Student: The target is Neisseria terminase: MILEFIKKLFGATGGSVSSSPKRGGWNEEEGVYYAKGSYDNAVEYNNELMCIANFMLYHMEDMNKAMDRRDYAQAEKVRVQWIAAIPNYIAQADKLGAYKGDASLLNALKNHLRFFSDLMEDGYKKLIQIRASGKHGSEEDEEQLDENNEKILDSTDKFNEVSDEFLEKFEDE

The starting minibinder is: NKELEEIYKGLSSKSKELFLDYLKKYEEYKKKGKKYKKYYFYQFIYNIQVIALISQDEKRKEEKKKK

Co-folded model of the target and the binder:
Amino acid sequence: MILEFIKKLFGATGGSVSSSPKRGGWNEEEGVYYAKGSYDNAVEYNNELMCIANFMLYHMEDMNKAMDRRDYAQAEKVRVQWIAAIPNYIAQADKLGAYKGDASLLNALKNHLRFFSDLMEDGYKKLIQIRASGKHGSEEDEEQLDENNEKILDSTDKFNEVSDEFLEKFEDE
Amino acid sequence: NKELEEIYKGLSSKSKELFLDYLKKYEEYKKKGKKYKKYYFYQFIYNIQVIALISQDEKRKEEKKKK
């Protein structure tokens, strides 16, 4: 519901970089950016990379839905599917490449994507196991959830730092 | 924006602080011009999605502590 509104602002999904029904790039009327698979400046480059990350967040929404329904078989399916999808997201980022020889933002995104793969392999596998054993809401569950969420915020902060530095480096464009 | 207010209301206390920090940063960069407005709006929305998704599961923990 709330996330559906935010996802509309980022445009089309479906695993294709340029599958948007709208013309790619910034849409002034809607105030939203649509992936086009190419870029003309640093802002568009950053936005193209962020489209990949934003599309990945559908996996977290699906995970949260499964957890809310206490459907831990489905949560396990989402976990495995998310891990399996990460190489494709990395490949999409690699197609965009470095920006004018600067690989810092590309590498930061790839690290953020790999972080989620690692989180699904370990922290979310543990979380699902705790909950499937009947311990949803226990101290053990809360500790594992806290650990997972702190790691998500840390990875996001690290990406944001690089994005800020990247924008400063190319601010005169 | 009505939708951003609904997101804010649903956040955990810690995530509400993060939301306000992200909003402050966005507003500061919006003043620098159209280029920065588009960039930081898109980044702001991603960051808000992350904390909203985290807060969905964290809500149960905060509700327990109030009891």

Tutor: All structures and outcomes here are computed predictions, unconfirmed by experiment.

Student: The first round is Y39E/Y42G/L53F. Binder Tyr39 touches target Ser163, binder Tyr42 meets target Phe10 and Tyr33, and binder Leu53 meets target Leu57 and Met60. Does the variant hold on as well as before?

Tutor: No, it is predicted to hold less well. Phe53 reaches target Met63 and Tyr124, but Glu39 and Gly42 give up aromatic contacts, which may outweigh that gain.

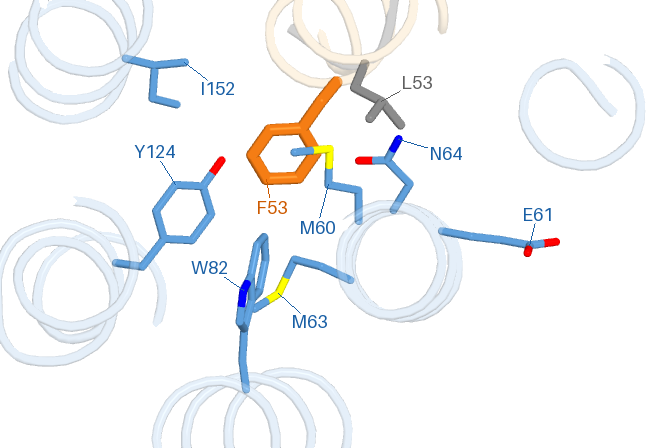
L53F near target Met60, Met63 and Tyr124, with the old side chain gray, the new orange and target residues blue. Dashes in these pictures mark polar contacts in a single prediction; the text counts only contacts that most of the models share.

Student: Does Y39E/Q43D/D57E give the target a stronger partner? Besides Tyr39, it replaces Gln43, hydrogen-bonded to target Asn160, and Asp57, paired with target Arg131.

Tutor: No, a far weaker one in the prediction, with no reliable placement. Added negative charge may suit this acidic surface poorly.

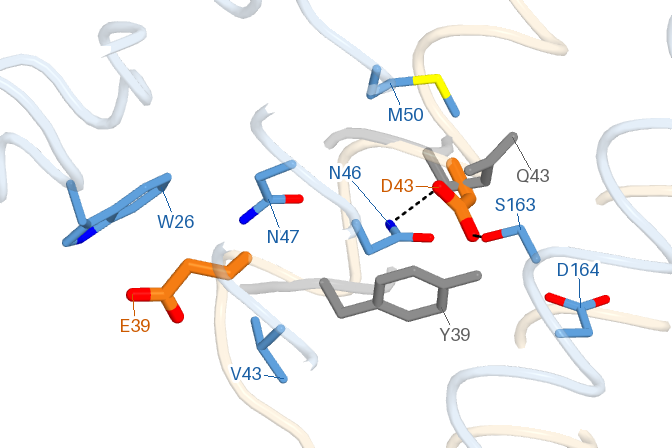
Y39E/Q43D near target Met50, Ser163 and Asp164.

Student: Which way does Q49S/L53F/D57Q/R60Q move binding? Gln49 and Leu53 touch target Leu57, while Asp57 and Arg60 pair with target Arg131 and Asp68.

Tutor: Predicted binding moves upward, making this the current lead. Phe53 nestles among target Met60, Met63, Tyr124 and Ile152, and Gln57 hydrogen-bonds to target Asn64 and Arg131. Filling that hydrophobic pocket plausibly helps, though no swap is isolated.

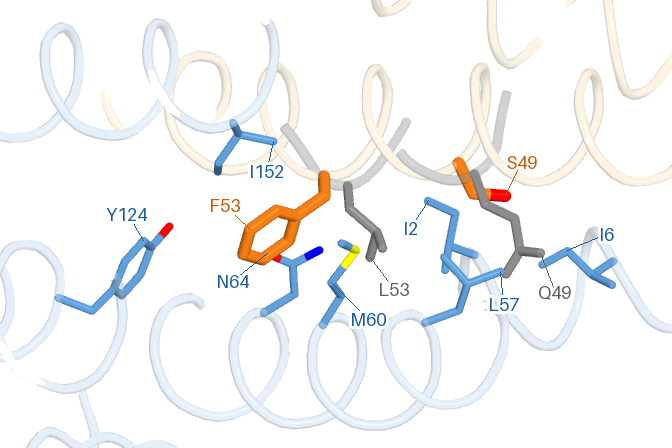
L53F/Q49S near target Leu57, Met60 and Tyr124.

Student: How does Y22S/Y36N/K38L alter recognition? Tyr22 grazes target Asp157, Tyr36 in the binder's loop touches target Leu167, and Lys38 pairs with target Glu28.

Tutor: Modelled recognition worsens greatly. All those contacts disappear, a likely cause, although Leu38 still lies against target Trp26.

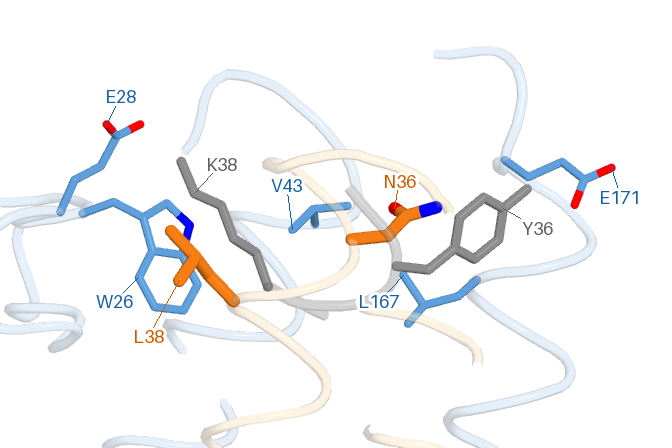
K38L/Y36N near target Trp26, Glu28 and Leu167.

Student: Is Y29K/K61L/K67E a stronger binder or a weaker one? Tyr29 brushes target Asp164, Lys61 touches target Glu142, and Lys67 has no lasting partner.

Tutor: A stronger one by prediction, and it becomes the current lead. Lys29 and Glu67 form salt bridges with target Asp164 and Arg70, while Leu61 reaches target Leu145. Charge matching and nonpolar contact may both contribute.

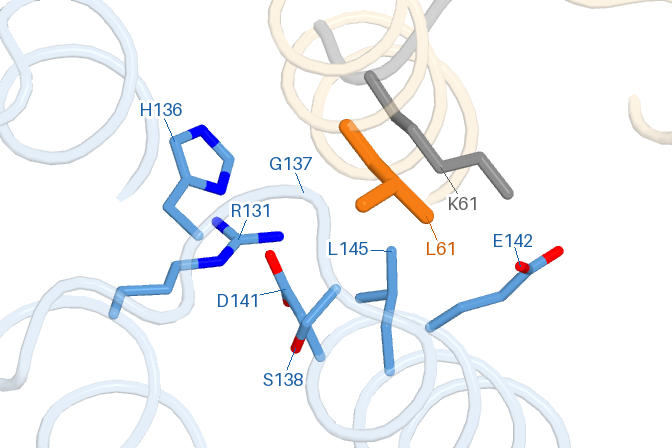
K61L near target Gly137, Glu142 and Leu145.

Student: Does Q57E/L61Q/K65R hold on as well? Gln57 now bonds to target Asn64 and Tyr124, Leu61 covers target Leu145, and Lys65 pairs with target Glu142.

Tutor: No, its computed hold is weaker. Arg65 keeps the pairing, but Glu57 trades its hydrogen bonds for a bridge to target Arg131, and polar Gln61 leaves target Leu145, apparently a poor exchange.

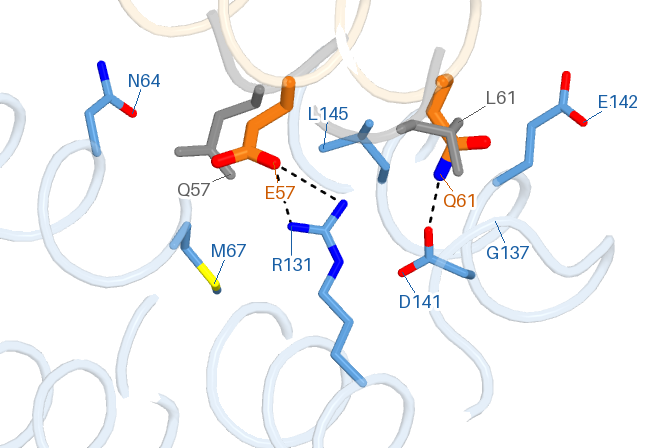
L61Q/Q57E near target Asn64, Arg131 and Leu145.

Student: Does K38Q/Y46M/Q56Y make a stronger partner? Lys38 pairs with target Glu28, Tyr46 touches target Met50, Ala53 and Leu57 and bonds to His112, and Gln56 bonds to target Asp68.

Tutor: No, a weaker one is expected. Tyr56 preserves its contacts, but neutral Gln38 loses the salt bridge, and Met46 touches only target Met50 and Phe159. Either loss could matter.

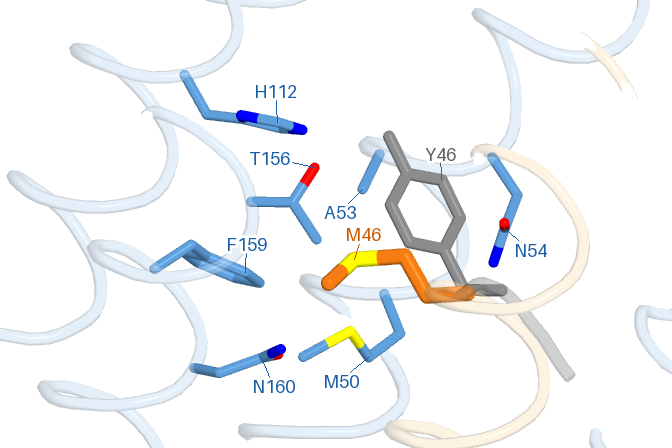
Y46M near target Met50, His112 and Phe159.

Student: In what direction does K14H/Y39V/Y42W/Q60M move binding? The old residues contact target Asp146, Ser163, Phe10 and Asp68, respectively.

Tutor: Predicted binding stays about level, so the current lead stands. His14 loses a salt bridge, but Trp42 keeps the aromatic contacts, Val39 meets target Val43, and Met60 lies against target Met67. Nonpolar contact may offset the lost polar bonds.

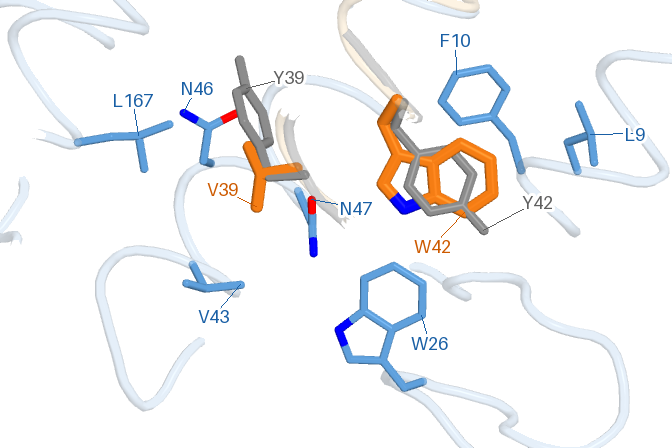
Y42W/Y39V near target Phe10, Trp26 and Val43.

Student: What does I7L/N47Y/E67R do to recognition? Ile7 touches target Ile2, binder Asn47 bonds to target Asn160, and Glu67 pairs with target Arg70.

Tutor: Recognition is predicted to worsen sharply. Leu7 and Arg67 lack stable partners, and bulky Tyr47 shifts to target Thr156 and Asp157. Reversing the charge near target Arg70 probably contributes.

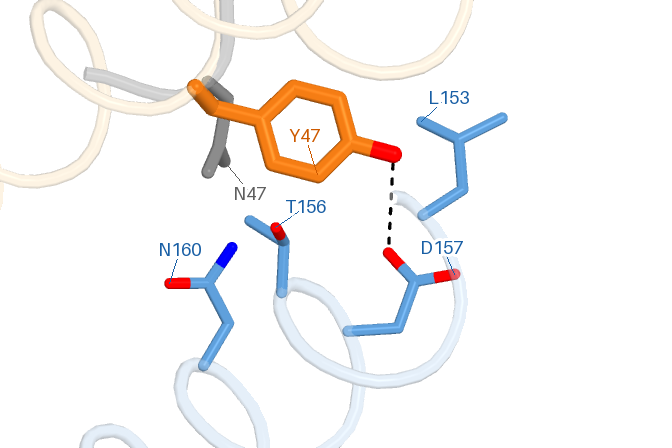
N47Y near target Thr156, Asp157 and Asn160.

Student: Which describes I7L/Y22R/K38R/Q60Y, stronger or weaker? Ile7, Tyr22 and Lys38 contact target Ile2, Asp157 and Glu28, and Gln60 bonds to target Asp68 and Arg131.

Tutor: Weaker, as modelled. Both new arginines make salt bridges, but Leu7 moves to target Phe5, and Tyr60 to target Arg70 and His136. Losing the glutamine's bonds may be part of the cost.

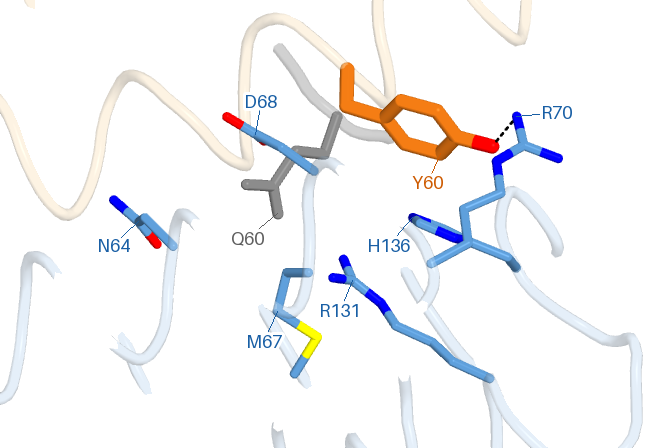
Q60Y near target Asp68, Arg70 and His136.

Student: Does Y22H/I54H/L61M keep its hold? Tyr22 bonds to target Asp157, Ile54 sits against target Ile152 and Leu153, and Leu61 covers target Leu145.

Tutor: No, the predicted hold is far weaker. Met61 keeps the same neighbours, so suspicion falls on His22, which loses its hydrogen bond, and His54, a more polar residue that no longer reaches target Ile152.

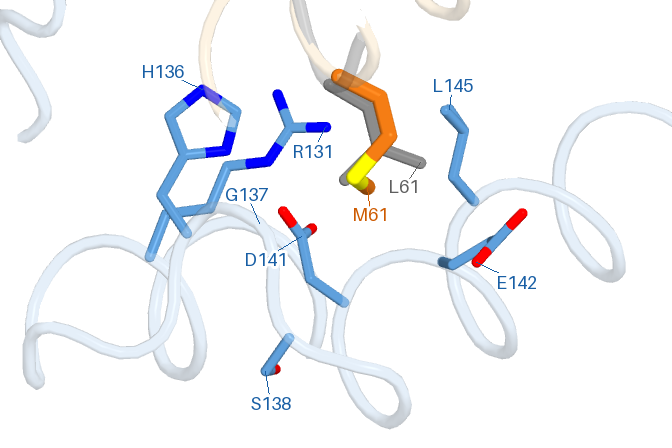
L61M near target Gly137, Glu142 and Leu145.

Student: Would Y40L/Q60I/K64A offer a stronger partner? Tyr40 skims target Leu167, Gln60 bonds to target Asp68 and Arg131, and Lys64 touches target His136, close to positive Arg70.

Tutor: No, a weaker one is predicted. Ala64 removes the charge conflict, but Leu40 loses touch and the Ile60 side chain cannot hydrogen-bond, which perhaps costs more.

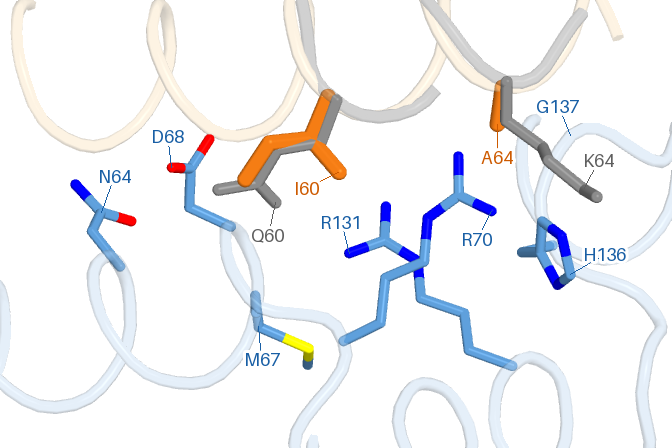
Q60I/K64A near target Asp68, Arg70 and Arg131.

Student: Where does K38N/Q43Y/N47L move binding? Lys38 pairs with target Glu28, and binder Gln43 and Asn47 bond to target Asp164 and Asn160.

Tutor: Downward, in the prediction. Tyr43 finds target Phe159 and Ser163, and Leu47 meets target Thr156, seemingly too little to replace those polar links.

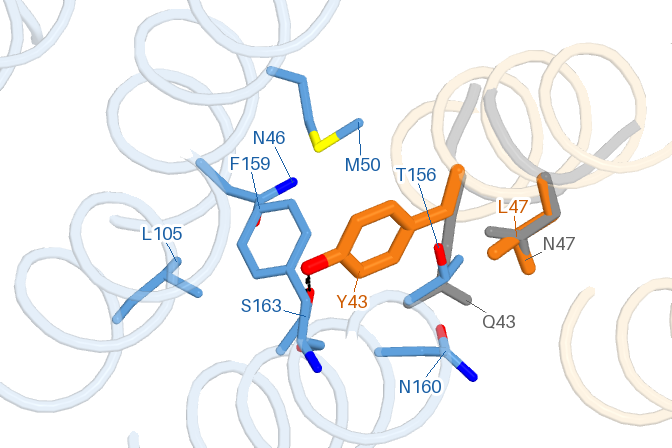
Q43Y/N47L near target Thr156, Phe159 and Ser163.

Student: How does E3I/Y39E/K64A change recognition? Glu3 touches target Phe5, Tyr39 bonds to target Asn46 and Ser163, and Lys64 remains near target Arg70.

Tutor: Computed recognition improves, and this becomes the current lead. Ile3 offers target Phe5 a nonpolar neighbour, Glu39 bonds to target Asn47, and Ala64 presumably eases repulsion. Y39E and K64A also appear in losing rounds, so individual credit is uncertain.

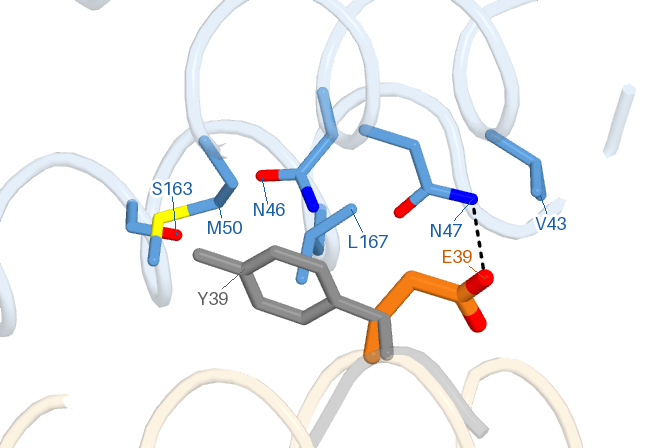
Y39E near target Val43, Asn47 and Ser163.

Student: Is I3E/I45F/Q57E/Q60R stronger or weaker? Ile3 and Ile45 touch target Phe5 and Leu9, Gln57 bonds to target Asn64 and Tyr124, and Gln60 to target Asp68 and Arg131.

Tutor: It is expected to be weaker. Phe45 adds contacts, and Glu3, Glu57 and Arg60 all form salt bridges. However, Glu57 leaves target Tyr124, and Arg60 sits near positive target Arg131, which may outweigh those gains.

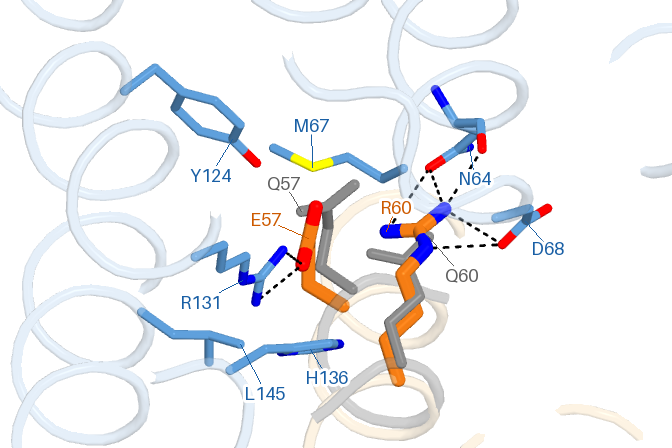
Q57E/Q60R near target Asp68, Tyr124 and Arg131.

Student: Does K14R/K38F/F53A hold on as well as the current lead? Lys14 and Lys38 pair with target Asp146 and Glu28, and Phe53 fills the hydrophobic pocket.

Tutor: No, its modelled hold is much weaker. Both salt bridges vanish, and binder Ala53 cannot reach target Met63, Tyr124 or Ile152, probably leaving a cavity.

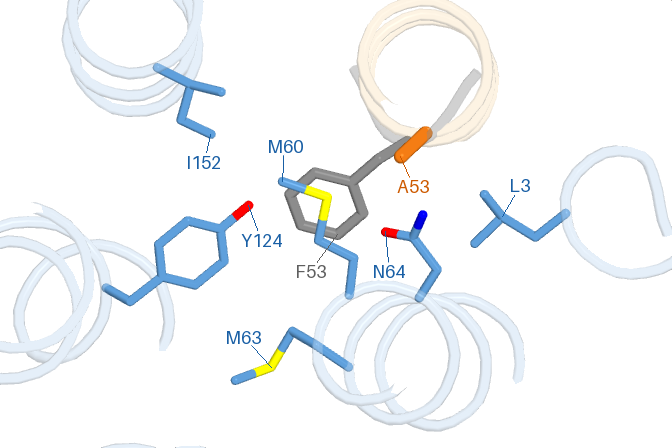
F53A near target Met63, Tyr124 and Ile152.

Student: Which design is best overall?

Tutor: The one carrying Q49S/L53F/D57Q/R60Q, Y29K/K61L/K67E and E3I/Y39E/K64A. It has a confidently modelled interface and is predicted to bind far better than the start: NKILEEIYKGLSSKSKELFLDYLKKYEEKKKKGKKYKKEYFYQFIYNISVIAFISQQEKQLEEAKKE

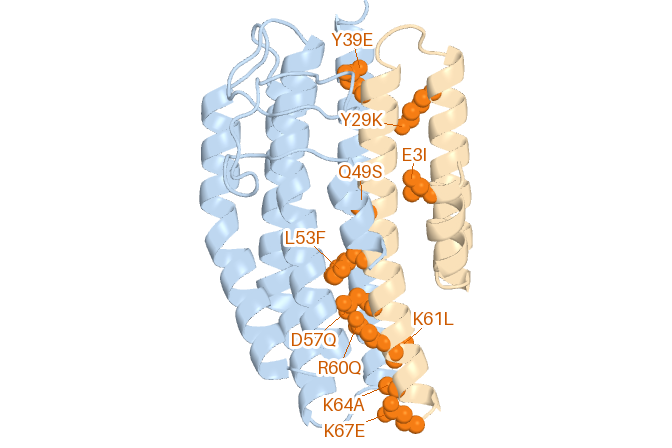
The final complex, with the target pale blue, the binder pale orange and changed side chains as orange spheres.

Student: What does this target want from a binder?

Tutor: The swaps come in groups, so preferences are inferred. The binder's third helix carries most of the interface. There the predictions favor aromatic rings at 42, 46 and 53, aliphatic side chains at 54 and 61, and neutral hydrogen-bonding amides at 43, 47, 57 and 60. Around that core, they favor lysines at 29 and 38 facing target Asp164 and Glu28, glutamate at 67 facing target Arg70, and tyrosines at 22 and 36. Binder position 39 seems more tolerant.

They argue against shrinking the aromatic anchors, making 54 or 61 polar, removing the charge at 38, and trading the glutamines at 57 and 60 for charged residues, even when new salt bridges form.